The target is ribose-5-phosphate isomerase from Oceanirhabdus, possibly just one domain of it.

Target sequence: MKLNYENVINTICHMKNIEREKLEEILKDRELKYLSLLILKKYNCLELEKIKGDFKINTKRTLKYNENKAEEKFLVNYNFREKYFHMDQEIIKKD

Starting nanobody, numbered sequentially along the chain: EVQLVESGGGLVQAGGSLRLSCVASGITIGNNYMAWYRQPPGNERDWVATIVPSGTGEADSVKGRFTVSRDNAKNTLYLQMNSLEPEDTATYYCWDIFSSIWGQGTLVTVSS

Here is the predicted structure of the unmutated complex.
């Protein structure tokens, strides 16, 4: 895979006009947290050891719970899906 | 090479049913997010249904009539379309969200 965790994360930070060190604070926003998890999943970067510090998700069980919640929102919420596709377009541009 | 190939389209009378298939090659669709879209003649491509590991969702216009499913052993995505209406006439596309690959489409024509 061409993209890695930090590539994806840095693009998200750029989209939100924040420095990398502020990522943890903005991920308290549940929508952004879910969008970020799904994008990382698409690019095969969703590994527990890489996300612990930024997402404060410490177990596989908690990660799966958050994945399921993000998927539920993706299935039922049109605006969330559109934001996902927009974020993905920005990731692709930086590739 | 990654390909998605749709089939099962055709001419059907209103009230009828069709099952579309989307066979994937070059990827395993397993736990991928997959979707069906449709493009009516002269119009934009519209979302129809999405499947993710935890469930499915359908557009309001097809809810209760269309069902998306998959068979991982056959690496195939399905769209079961029941109670078809002339407004369902479109080219139907399958889309693998994770690979960003679209199929070539299969035409469904519903006659009144």

All structures and effects on binding described here come from a prediction model, so they are plausible guesses rather than measurements.

What happens when the binder takes P53H/F98Q, one mutation in CDR2 and one in CDR3? Predicted binding is weaker, and the starting design remains the parent sequence. In it, Pro53 rests against the target's Glu71, and Phe98 lies along the target's Lys41 and Lys42. The variant cannot be placed reliably on the target, so its contacts are unknown. Losing either the rigid proline or the aromatic ring could be responsible.

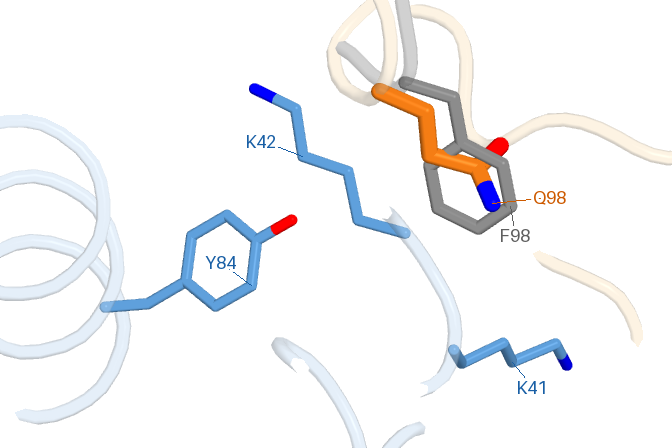
F98Q, with the variant laid onto the earlier pose, showing the old side chain in gray, the new one in orange, and target residues Lys41, Lys42 and Tyr84 in blue. The close-ups each come from a single predicted structure, whose polar contacts are dashed; the text goes by what most predictions agree on, which may be fewer bonds.

How does G55D in CDR2 fare? Predicted affinity decreases, so glycine stays. The binder's Gly55 only grazes the target's Leu75, and with aspartate no dependable binding arrangement emerges. A charge may be unwelcome beside leucine, or the loop may need a backbone shape that glycine adopts most easily.

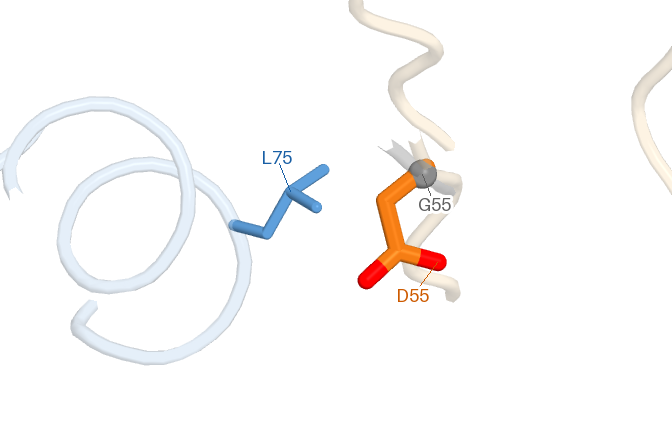
G55D beside the target's Leu75.

What does S99T, which adds a methyl group in CDR3, do? It is predicted to be advantageous and joins the parent sequence. Neither serine nor threonine keeps a consistent contact with the target here, so the contacts do not explain the gain.

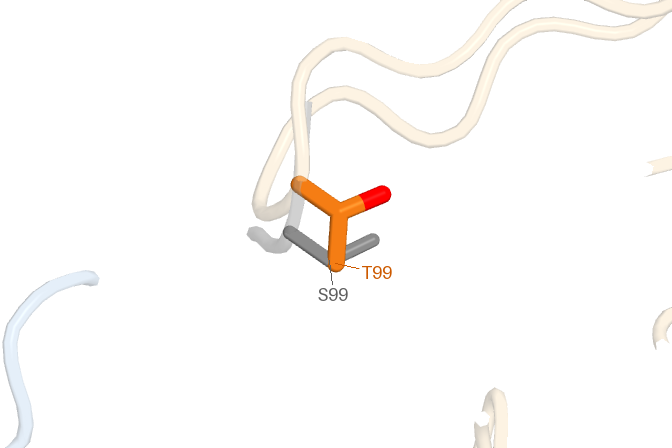
S99T, with no target residue near enough to draw.

What if Y33H exchanges one ring for another in CDR1? Predicted binding is much weaker, and the mutation is dropped. The binder's Tyr33 nestles against the target's Leu38, Glu71 and Phe74 and hydrogen bonds to Glu71. The histidine variant has no trustworthy placement. Its smaller, more polar ring probably covers this largely hydrophobic patch poorly.

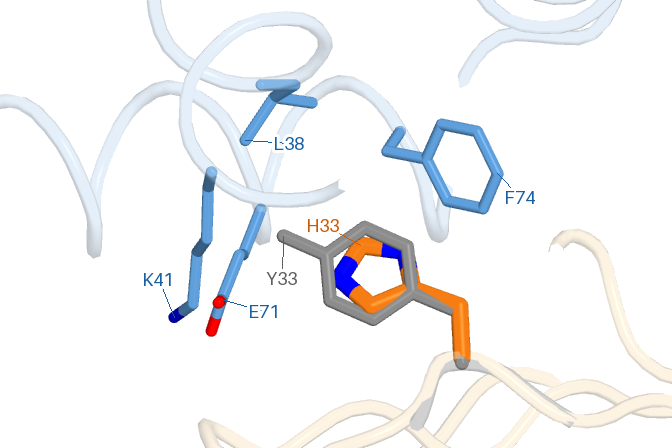
Y33H, laid onto the earlier pose, with the target's Leu38, Lys41, Glu71 and Phe74.

How does the binder respond to F98V in CDR3? Predicted affinity decreases sharply, so Phe98 is retained. In the parent sequence it leans on the target's Lys42, with a backbone hydrogen bond between the two residues. Valine leaves the modelled complex uncertain. Lysine has a long hydrocarbon stem, which a broad ring may cover better than a short, branched side chain can.

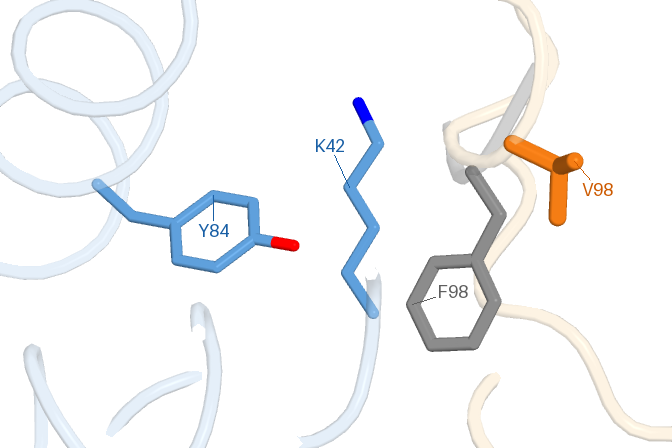
F98V near the target's Lys42 and Tyr84.

And what of Y33S in the binder? This mutation is predicted to be severely damaging and is set aside. Serine keeps a hydroxyl but gives up the ring that meets the target's Leu38, Glu71 and Phe74, and no convincing complex results. A hydroxyl on so short a side chain apparently cannot stand in for that packing.

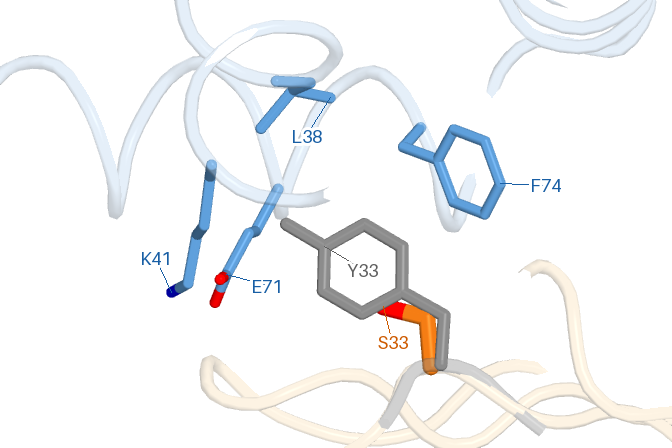
Y33S, laid onto the earlier pose, with the target's Leu38, Lys41, Glu71 and Phe74.

What follows from Y33F/S54Q, which alters CDR1 and CDR2 together? Predicted binding is far weaker, and the parent sequence stands. The binder's Tyr33 and Ser54 both hydrogen bond to the target's Glu71, and Ser54 has a backbone hydrogen bond to it as well. The variant lacks both hydroxyls, and its position on the target is unclear. It may deprive the glutamate of partners, or glutamine may be too long, but the two effects cannot be separated.

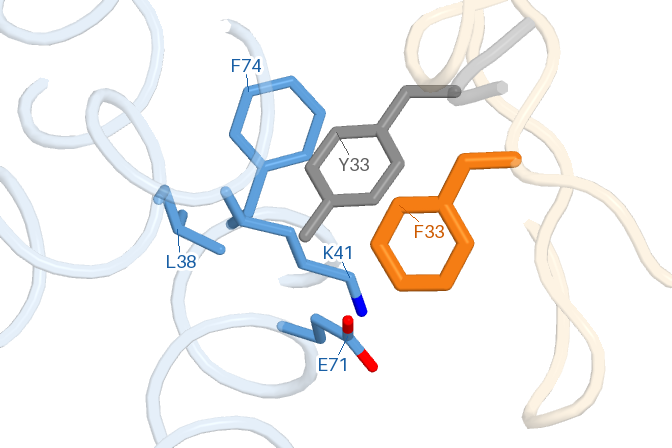
Y33F, from Y33F/S54Q, with the target's Leu38, Lys41, Glu71 and Phe74.

What does an uncharged side chain do at binder position 55, as in G55T? Predicted affinity decreases greatly, and glycine is kept. Its light touch on the target's Leu75 gives way to a complex that cannot be modelled with confidence. Since aspartate and threonine both lose ground, charge alone is an unlikely explanation. A need for glycine's small size or backbone freedom fits both results.

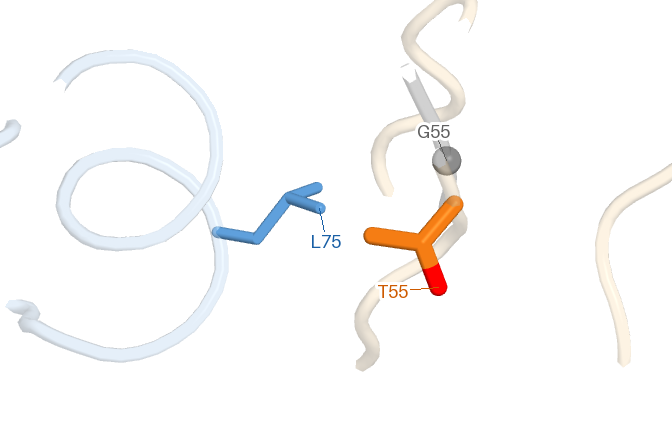
G55T beside the target's Leu75.

How does Y33F/S100Y, spanning CDR1 and CDR3, compare? Predicted binding is much stronger, and both mutations enter the parent sequence. The binder's Phe33 loses the hydrogen bond to the target's Glu71 but still sits against Leu38, Glu71 and Phe74. Where the binder's Ser100 merely brushes the target's Lys42, Tyr100 reaches the target's Phe85, Asp88 and Ile92 and hydrogen bonds to Asp88 and Gln89. Tyrosine suits such a mixed helical surface, offering a ring to the nonpolar groups and a hydroxyl to the polar ones.

Elsewhere, the binder's Ser54 gains contact with the target's Asn68, while its Trp47 and Thr50 part from the target's Arg81 and Phe74, respectively. The new tyrosine contacts are a plausible source of the gain, although neither mutation is tested alone.

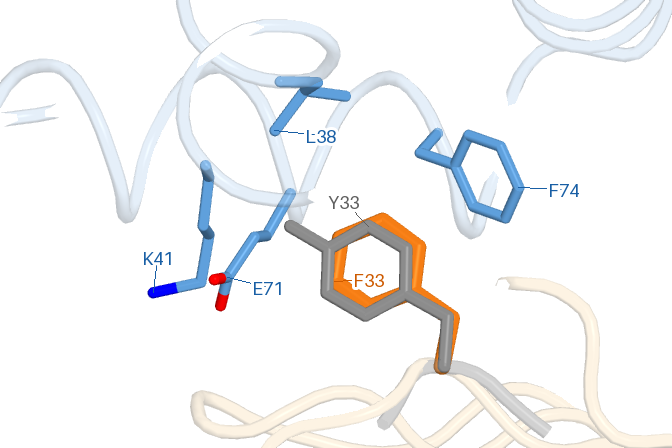
Y33F, from Y33F/S100Y, with the target's Leu38, Lys41, Glu71 and Phe74.

What about G57A, at another glycine in CDR2? Predicted affinity increases, and the mutation is carried forward. The binder's Gly57 hardly reaches the target's Leu75, whereas alanine settles against it. The added methyl group likely supplies a little hydrophobic packing and may also steady the backbone. Two glycines near the same target residue can thus respond quite differently to mutation.

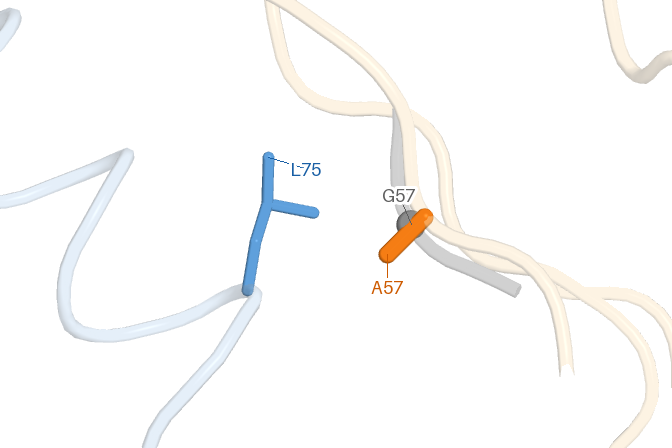
G57A beside the target's Leu75.

What happens when Y100F removes a hydroxyl from CDR3? The change is predicted to be highly damaging, so tyrosine stays. The binder's Tyr100 lies against the target's Phe85 and Asp88 and hydrogen bonds to Asp88 and Gln89. Phenylalanine yields no reliable complex despite keeping the ring, which suggests that those hydrogen bonds are central to this position's contribution.

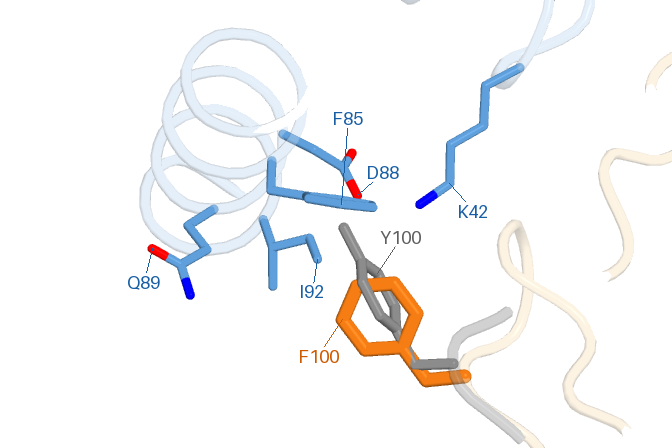
Y100F with the target's Lys42, Phe85, Asp88, Gln89 and Ile92.

How does M34L in CDR1 turn out? It is predicted to be tolerated, with binding about the same, and the parent sequence keeps methionine. Neither side chain makes lasting contact with the target, consistent with a position that can accept a similar hydrophobic residue.

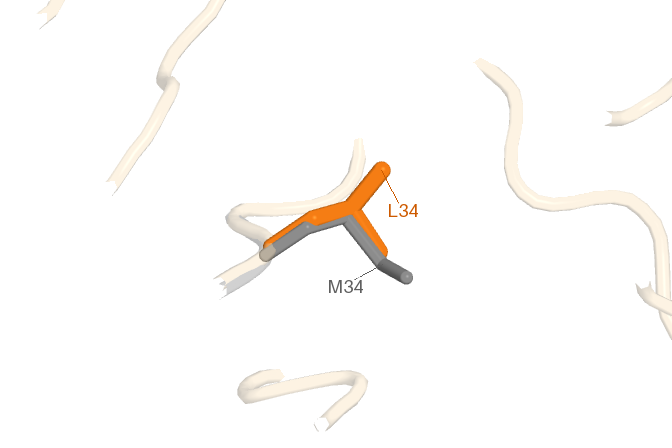
M34L, with no target residue close enough to show.

What is the effect of F33L in the binder? Predicted binding is far weaker, and Phe33 remains. Its ring touches the target's Leu38, Glu71 and Phe74, while leucine reaches only Phe74. Taken with the histidine and serine variants, this suggests that the site needs a broad, mostly nonpolar ring and that hydrophobicity alone is insufficient.

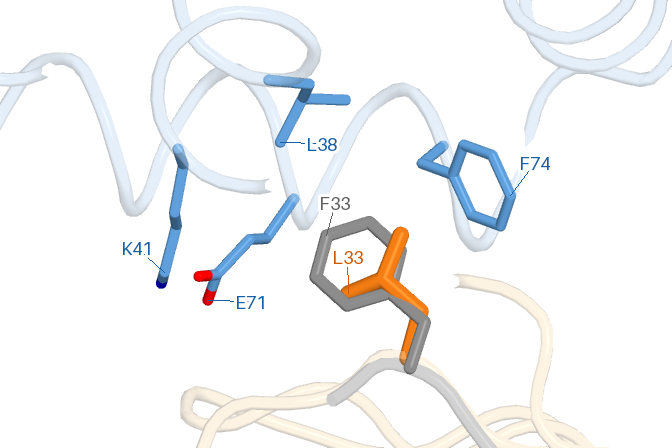
F33L with the target's Leu38, Lys41, Glu71 and Phe74.

What if E58Y trades a charge for a ring in CDR2? Predicted affinity is essentially unchanged, and the mutation is not adopted. Neither glutamate nor tyrosine engages the target consistently, so the ring presumably has nothing to pack against at the interface.

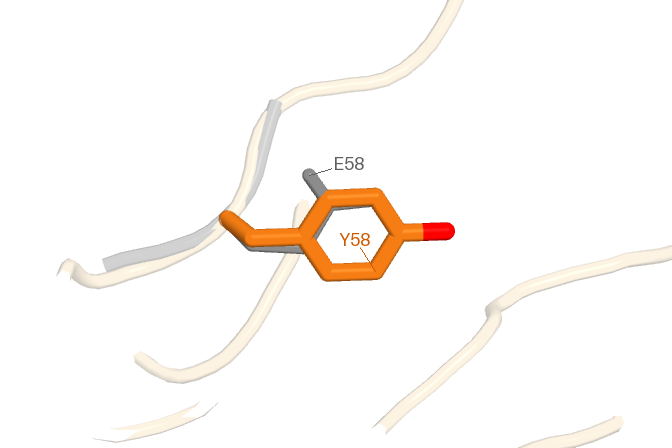
E58Y, with no target residue within drawing distance.

How does F98M, with its long hydrophobic side chain, do in CDR3? Predicted affinity decreases steeply, leaving the parent sequence as it is. Like phenylalanine, methionine rests on the target's Lys42 and keeps the backbone hydrogen bond, so the contacts do not account for the loss. A preference for a flat, rigid ring is one inference that fits methionine, valine and the paired glutamine mutation alike.

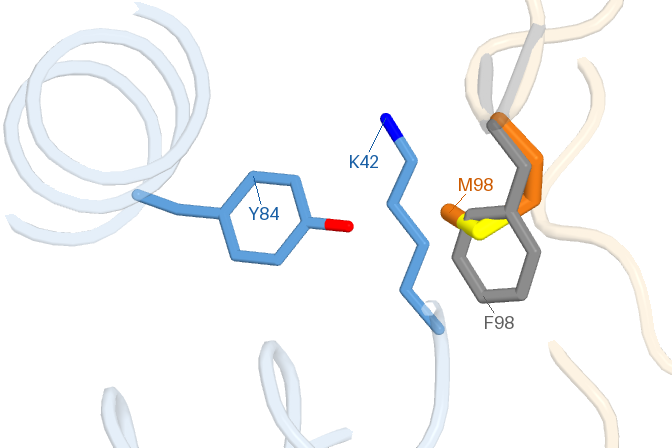
F98M near the target's Lys42 and Tyr84.

What comes of S54Y in CDR2? It is predicted to be very damaging, and serine is retained. The binder's Ser54 tucks against the target's Asn68 and holds Glu71 through side-chain and backbone hydrogen bonds. With tyrosine, the binder finds no well-defined placement. The site probably requires a small polar residue, which would also fit the result for Y33F/S54Q.

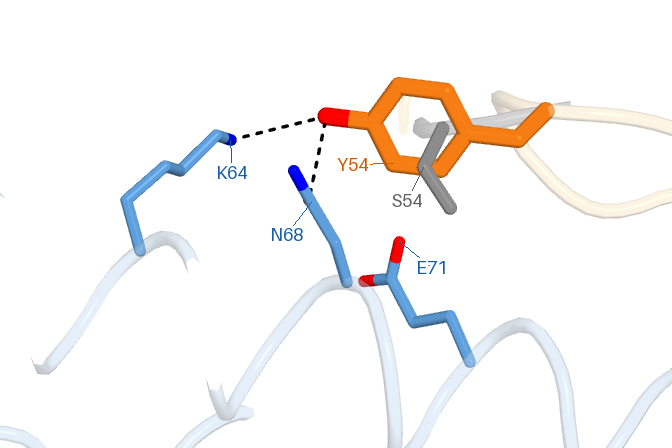
S54Y with the target's Lys64, Asn68 and Glu71.

The best design overall carries Y33F/G57A/S99T/S100Y. Its predicted binding is much stronger than that of the starting nanobody, and its interface is modelled with confidence.

Final sequence: EVQLVESGGGLVQAGGSLRLSCVASGITIGNNFMAWYRQPPGNERDWVATIVPSGTAEADSVKGRFTVSRDNAKNTLYLQMNSLEPEDTATYYCWDIFTYIWGQGTLVTVSS

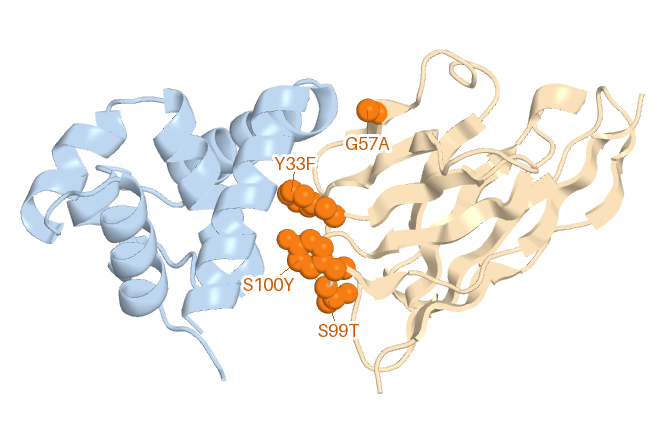
The whole final complex, with the target in pale blue, the binder in pale orange, and side chains that differ from the start as orange spheres.

Against this helical site, the predictions favor aromatic side chains at binder positions 33, 98 and 100. Phe33 covers the target's Leu38, Glu71 and Phe74 and needs no hydroxyl in this design. Phe98 lies along the target's Lys42. Tyr100 meets the target's Phe85 and appears to need its hydroxyl for Asp88 and Gln89. The binder's Trp95 and Ile97, which are never varied, add hydrophobic contact with the target's Phe85, and Ile97 also meets Phe74.

In CDR2, the predictions favor compact residues: Ser54 to hydrogen bond with the target's Glu71, Gly55 left without a side chain, and Ala57 to join Thr50 and Val52 around the target's Leu75. Threonine is preferred at binder position 99, for reasons the contacts do not reveal. The changes to avoid in the binder, as predicted, are smaller or nonaromatic residues at 33 and 98, added bulk at 54 and 55, and loss of the hydroxyl at 100.